Variants of a nanobody against a CheY-like receiver domain

The target is an alphaproteobacterial CheY chemotaxis protein or CheY-like receiver domain: MTKSALKGRRILVVEDEYMLADELRTQLSDAGAVVLGPVPSVEQAIALIRQLDKIDWAILDINLGGEFAYPVADLLMDRNTPFVFSTGYVDAALPPRFADIPRCEKPINVDAVAQALG

The starting nanobody, numbered sequentially along its chain, is: QWQLVESGGGLVQAGGSLRLSCTASGFSISDYNMGWYRQTAGNEREWVALIWTDGEAYYADSVKGRFTISRDNAKNTVYLQMNSLKPEDTAVYYCTARRIETLFLMVQTWGQGTPVTVSS

Predicted structure:
Amino acid sequence: MTKSALKGRRILVVEDEYMLADELRTQLSDAGAVVLGPVPSVEQAIALIRQLDKIDWAILDINLGGEFAYPVADLLMDRNTPFVFSTGYVDAALPPRFADIPRCEKPINVDAVAQALG
Amino acid sequence: QWQLVESGGGLVQAGGSLRLSCTASGFSISDYNMGWYRQTAGNEREWVALIWTDGEAYYADSVKGRFTISRDNAKNTVYLQMNSLKPEDTAVYYCTARRIETLFLMVQTWGQGTPVTVSS
Repeated sequence: MTKSALKGRRILVVEDEYMLADELRTQLSDAGAVVLGPVPSVEQAIALIRQLDKIDWAILDINLGGEFAYPVADLLMDRNTPFVFSTGYVDAALPPRFADIPRCEKPINVDAVAQALG
Repeated sequence: QWQLVESGGGLVQAGGSLRLSCTASGFSISDYNMGWYRQTAGNEREWVALIWTDGEAYYADSVKGRFTISRDNAKNTVYLQMNSLKPEDTAVYYCTARRIETLFLMVQTWGQGTPVTVSS
């Protein structure tokens, strides 16, 4: 159904857990997306975003090894880049400025994401 | 054509007040979360305040208690009342309208900005 919706899309992945990042990269690549990253930290994510002209979407882990990804979210918002937060088992409350941003529970299933595109 | 136009910026002494306005044309703000950001030279835009479609307002810690955001959907306008201004509030202030439509679609537009200078 909607796997073709990801084909050619440039998708940033910010995720510090190696196995989750690699699985997500593999699923996205298999669907035809261009994976940007994965990058495991706020610093690396910001550096990569500043180098790139075009990011179609991003998947952003809230907690990157003990630091919150909110500075990355702020940069994506400034650039009008849509994204989702990837959330773990128990969610901390998001800062209010992000409360309308969609959340996806880990592990993210790329087929479900593609279906949400519709 | 969708537009946001900010006004009300200017030069003010520290401790003073300004009221910024942002009027939308080409769309109704009633469907959008409205916000204010600010930017100093060489830096990314910094979030200041957000007001949701239901009127609930949120503020950055640096402005809480001094700034008030409000919306008047009938006038298609959002306001930022800035009191007790400090030199560090000096920036270009941008209005934004935002709605998340789907996981992959964020409708967001920005105004062109109104400069605010707070002198010591």

All structures and effects on binding are computed predictions, untested by experiment.

The first variant puts asparagine in place of the binder's Tyr58, in CDR2, and arginine in place of Gln108, in CDR3. Tyr58 rests on target Pro96, while Gln108 hydrogen-bonds to the target's Asn80 and Met77 backbone. Following these mutations, the target is predicted to be bound far worse than by the starting design, our incumbent. No reliable pose emerges, and the two effects cannot be separated.

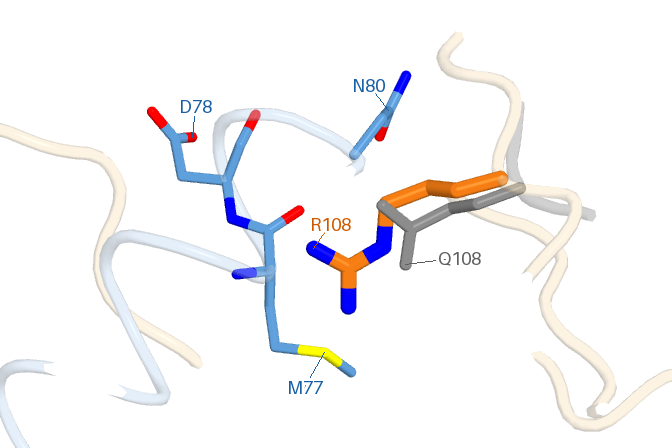
Arginine (orange) in place of Gln108 (gray), overlaid on the earlier pose, with target Met77, Asp78 and Asn80 (blue). Each close-up shows one of several predicted models, with close polar atoms joined by dashes; the discussion ignores those that don't recur across predictions.

Next, lysine in place of Gln108 changes only the partner of target Met77 and Asn80. Predicted affinity, with the incumbent as reference, decreases sharply. The complex is uncertain, but lysine probably cannot reproduce the bonding of an amide, which both donates and accepts hydrogen bonds.

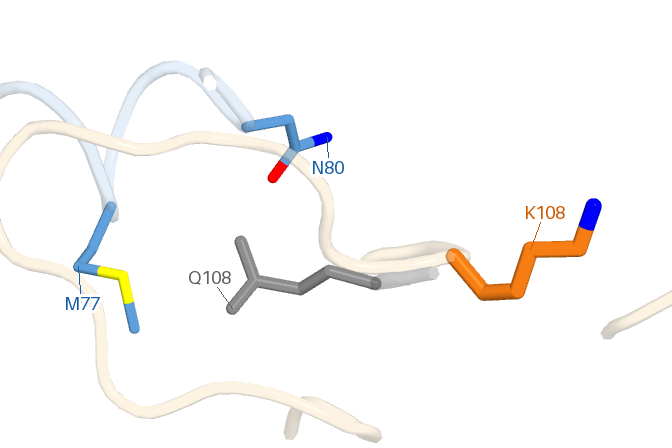
Lysine in place of Gln108, overlaid on the earlier pose, with target Met77 and Asn80.

Leucine in place of Phe104 alters a CDR3 residue lying against target Trp57, Val113 and Leu117. With this mutation, the binder is expected to hold the target much more loosely. It has no dependable placement; the smaller side chain may underfill this hydrophobic patch.

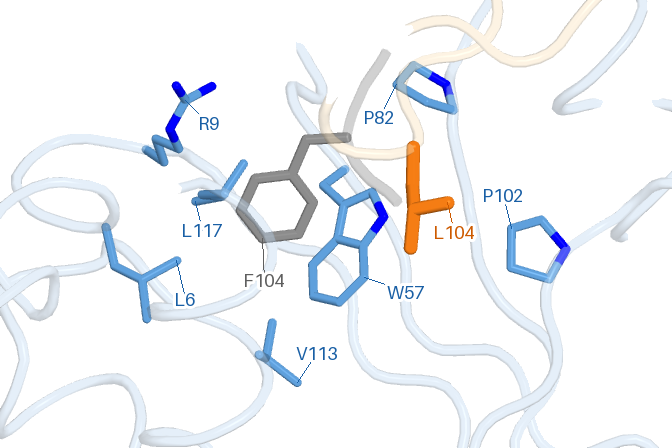
Leucine in place of Phe104, overlaid on the earlier pose, near target Trp57, Val113 and Leu117.

Isoleucine in place of that same Phe104 comes with glycine in place of Met106, a CDR3 residue touching target Met77, Asn80 and Pro82. In short, predicted binding is far worse. No clear pose results. Both mutations remove nonpolar surface and glycine may loosen the loop, so either could be responsible.

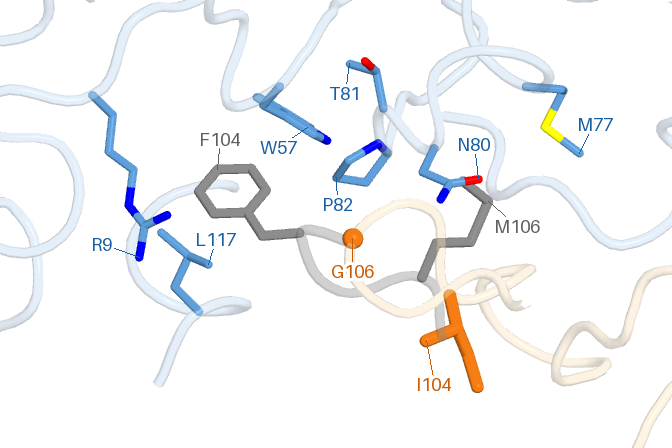
Isoleucine and glycine in place of Phe104 and Met106, overlaid on the earlier pose, near target Trp57, Met77 and Pro82.

Leucine in place of Met106 alone keeps a hydrophobic residue beside target Met77, Asn80 and Pro82. It greatly weakens modelled binding. The new contacts are uncertain, but a branched side chain may fit poorly where flexible methionine lies.

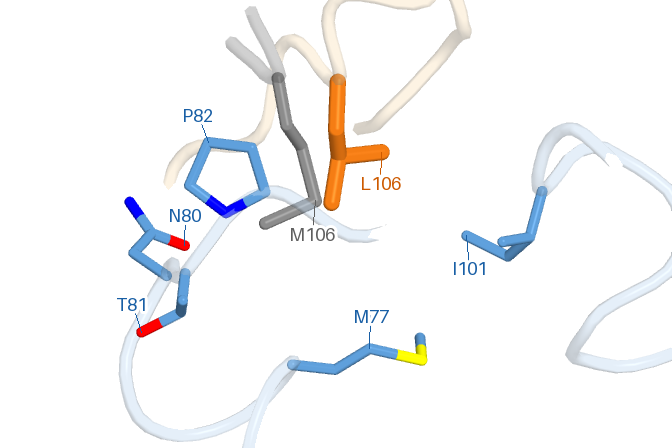
Leucine in place of Met106, near target Met77, Asn80 and Pro82.

Lysine in place of Ile100 puts a charge on a CDR3 position touching target Asp100 and Pro102. The affinity prediction is down, and the pose is unreliable. Although lysine could pair with the aspartate, nonpolar contact with the proline may matter more.

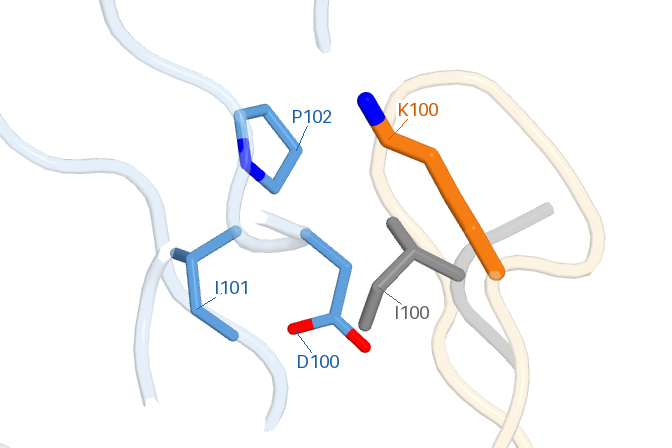
Lysine in place of Ile100, with target Asp100, Ile101 and Pro102.

Glutamate in place of Leu103 changes a CDR3 residue that contacts target Val84 and Pro102 and hydrogen-bonds through its backbone to target Trp57. Following this mutation, the target is expected to be bound far worse than by the incumbent. No convincing pose appears. In this setting, burying a carboxylate against nonpolar residues is plausibly costly.

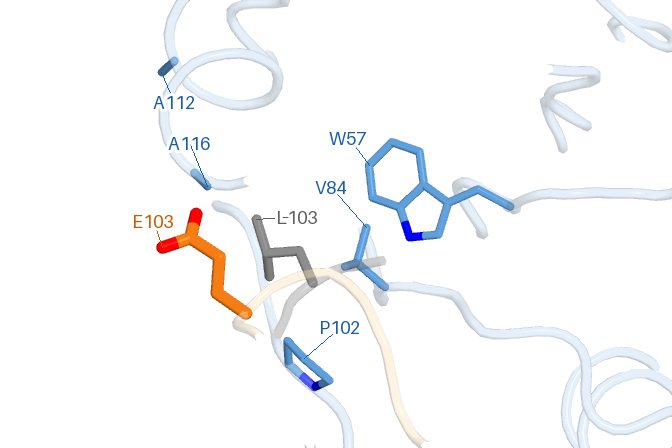
Glutamate in place of Leu103, overlaid on the earlier pose, near target Trp57, Val84 and Pro102.

Isoleucine in place of Leu103 moves the branch point of the side chain facing target Val84 and Pro102. Computed affinity increases relative to the incumbent, and this variant replaces it. Ile103 keeps those contacts and the backbone bond to target Trp57, and also reaches target Ala116, suggesting a snugger fit.

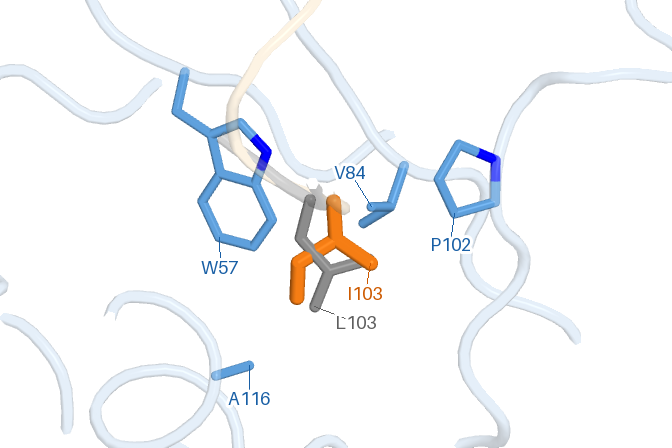
Isoleucine in place of Leu103, with target Trp57, Val84, Pro102 and Ala116.

Leucine in place of Phe104 returns on this background, where the ring touches target Leu6, Trp57, Val113 and Leu117. Once it is introduced, the binder is predicted to bind much more loosely. Again no pose is trustworthy, so Ile103 apparently cannot compensate for losing the ring.

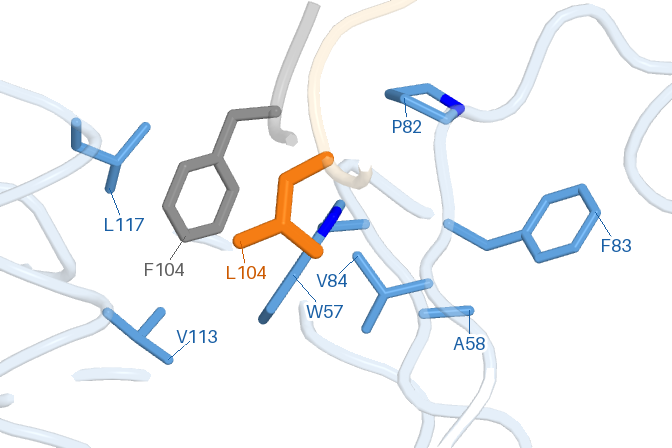
Leucine in place of Phe104, overlaid on the earlier pose, near target Trp57, Val84, Val113 and Leu117.

Valine in place of Tyr58 shrinks the residue covering target Pro96. The short version is a prediction of far worse binding. The geometry is unresolved, but aromatic rings stack well on proline, and valine may fall short of it.

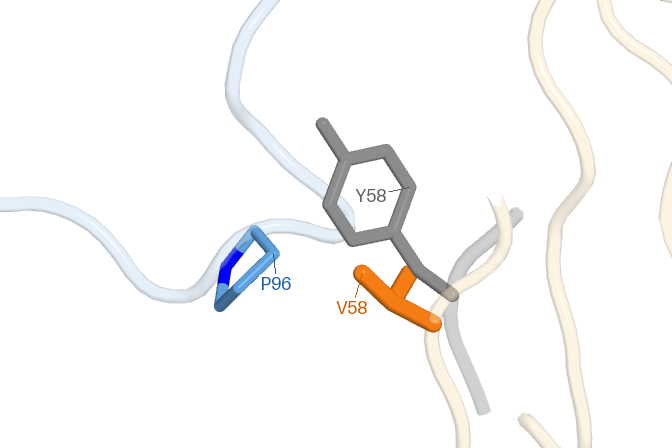
Valine in place of Tyr58, with target Pro96.

Tyrosine in place of Arg98 changes a CDR3 residue that forms a salt bridge with target Asp100, bonds to the target's Arg97 backbone and touches its Met77. This severely weakens predicted binding, leaving no credible pose. A neutral ring cannot supply the salt bridge, which probably contributes.

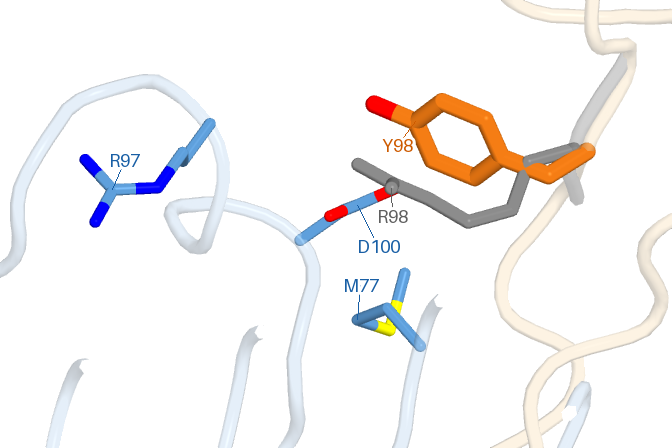
Tyrosine in place of Arg98, overlaid on the earlier pose, with target Met77, Arg97 and Asp100.

Isoleucine in place of Tyr58 offers target Pro96 a somewhat larger aliphatic partner than valine. Estimated affinity is far down on the incumbent. The placement is again doubtful, and hydrophobicity alone seems no substitute for tyrosine's flat ring and reach.

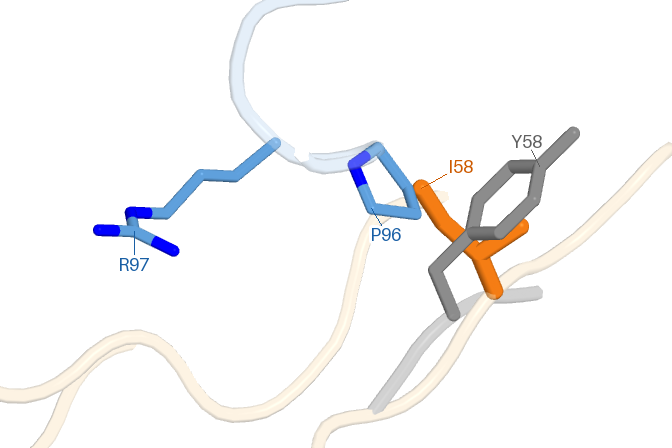
Isoleucine in place of Tyr58, with target Pro96 and Arg97.

Tyrosine in place of Arg98 is now paired with asparagine in place of Phe104, altering the partners of target Asp100 and of the patch around target Trp57. Following both, the target is predicted to be bound far worse than by the incumbent. No firm pose is found. Tyr98 is already very damaging alone, so asparagine's share is unknown.

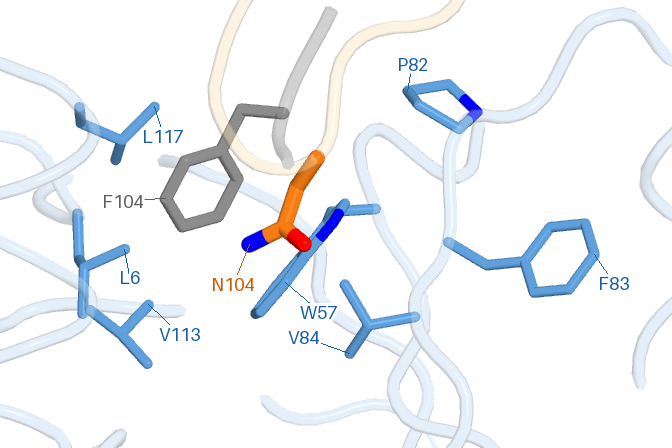
Asparagine in place of Phe104, overlaid on the earlier pose, near target Leu6, Trp57, Val113 and Leu117.

Serine in place of Phe104 sets a small polar group where the ring meets target Leu6, Trp57, Val113 and Leu117. Modelled affinity falls steeply from the incumbent's. Contacts cannot be assigned, though serine presumably leaves that nonpolar surface uncovered.

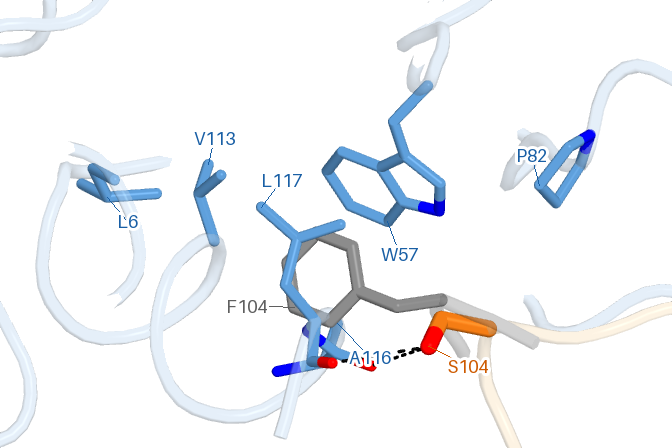
Serine in place of Phe104, near target Leu6, Trp57, Val113 and Leu117.

Asparagine in place of Arg98 comes with tyrosine in place of Ile100. Both old residues contact target Asp100, and the isoleucine also meets target Ile101 and Pro102. With these mutations, the binder is expected to bind far more loosely. Its pose is unsettled; the lost salt bridge, the added bulk or both could be the cause.

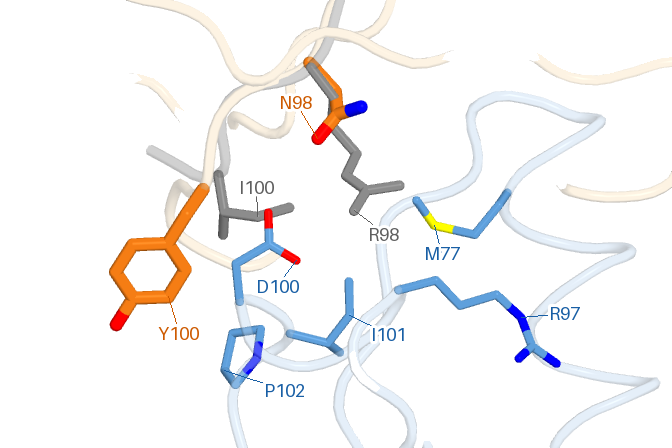
Asparagine and tyrosine in place of Arg98 and Ile100, overlaid on the earlier pose, near target Arg97, Asp100 and Pro102.

Proline in place of Met106 changes the residue lying along target Met77, Asn80, Thr81 and Pro82. In brief, expect far worse binding. No well-defined complex results. Proline shortens the side chain's reach and constrains the backbone, either of which could disturb CDR3.

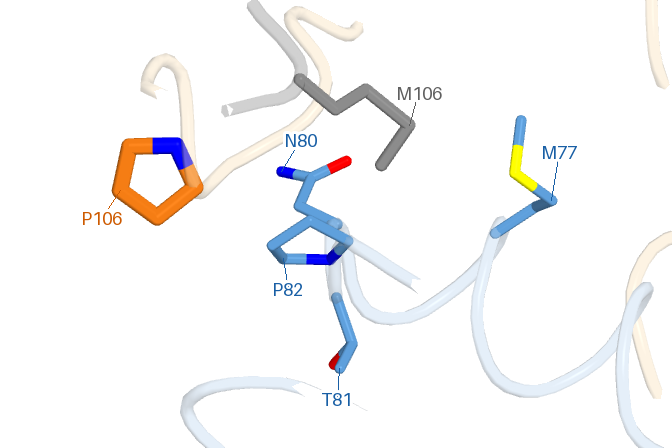
Proline in place of Met106, overlaid on the earlier pose, with target Met77, Asn80, Thr81 and Pro82.

Lysine in place of Trp52, in CDR2, comes with glutamate in place of Ile103. Trp52 rests on target Ala99, and Ile103 on target Val84, Pro102 and Ala116. The pair improves predicted binding, and both mutations pass into the incumbent.

Lys52 only grazes target Ala99, and Glu103 merely brushes target Val84, Pro102 and Cys104. Elsewhere, binder Asn33, Trp47 and Tyr58 gain packing against target Asp100, Pro96 and Ala99, respectively. Binder Ile100 eases off target Asp100, and Phe104 leaves target Leu6 and Leu117. The interface seems to resettle, perhaps sparing glutamate from burial. This variant differs from the earlier Glu103 variant only by Lys52, so lysine helps when glutamate is present, although its own slight contact does not explain why.

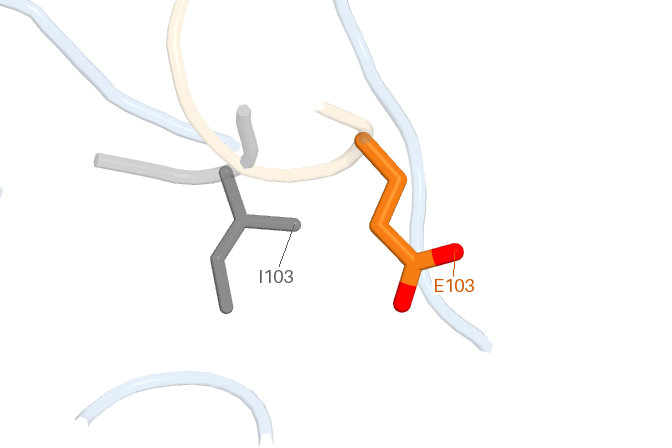
Glutamate in place of Ile103, with the old binder overlaid on the new pose and no target residue close enough to draw.

Lysine in place of Gln108 is tried on this incumbent, where glutamine still hydrogen-bonds to the target's Asn80 and Met77 backbone. The affinity prediction is sharply down. Lysine keeps the bond to Met77 but only leans against Asn80, suggesting that hydrogen bonding to this target asparagine matters.

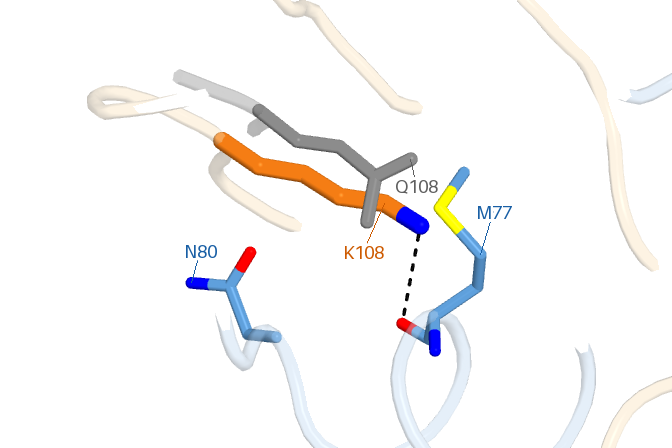
Lysine in place of Gln108, with target Met77 and Asn80.

Leucine in place of Ile100 reshapes a side chain that now scarcely reaches target Asp100 and Pro102. Following this mutation, the target is predicted to be bound better than by the incumbent, and leucine is kept. Leu100 sits against target Pro102. Binder Arg98 and Met106 gain packing on target Asp100, and binder Thr102 bonds to the target's Ala116 backbone, while Phe104 loses its packing against target Trp57. Leucine's shape may let the loop seat more closely.

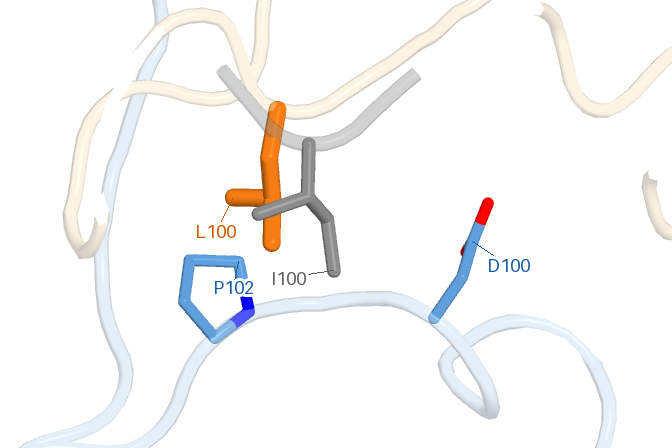
Leucine in place of Ile100, with target Asp100 and Pro102.

This variant, carrying Lys52, Leu100 and Glu103, is the best overall, with a confidently modelled interface and far better predicted binding than the start: QWQLVESGGGLVQAGGSLRLSCTASGFSISDYNMGWYRQTAGNEREWVALIKTDGEAYYADSVKGRFTISRDNAKNTVYLQMNSLKPEDTAVYYCTARRLETEFLMVQTWGQGTPVTVSS

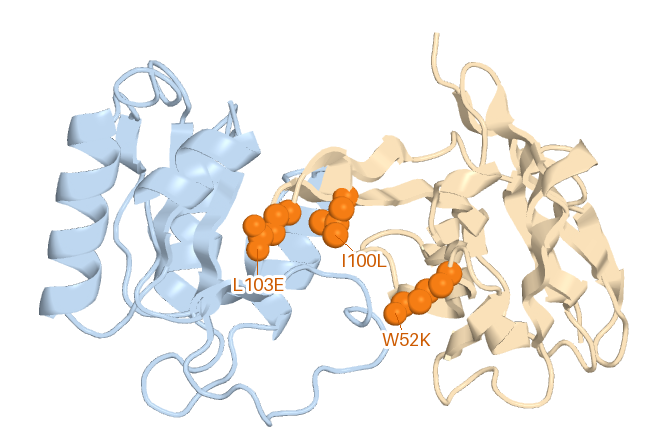
The final complex, with the target pale blue, the binder pale orange and side chains that differ from the start as orange spheres.

For this target, the predictions favor a CDR3 that combines specific polar anchors with well-shaped hydrophobic residues. Arg98 supplies the salt bridge to target Asp100, and Gln108 supplies an amide for target Asn80 and the Met77 backbone. Leu100 and flexible Met106 cover the region around target Pro102. Phe104 ends up against target Val84, Cys104, Ala112 and Ala116, and takes over the backbone bond to target Trp57 once made by binder position 103, which suggests that the loop has shifted. Outside CDR3, the predictions favor aromatic Tyr58 on target Pro96. Framework Glu44 and Arg45 form modelled salt bridges with target Arg50 and Asp78, though neither is varied here.

The predictions disfavor smaller, nonaromatic residues at binder positions 58 and 104, loss of the arginine at 98, lysine at 100, leucine or proline at 106, and positive charge at 108. Position 103 depends on context: isoleucine is preferred alongside Trp52, while glutamate is favored only in the company of Lys52.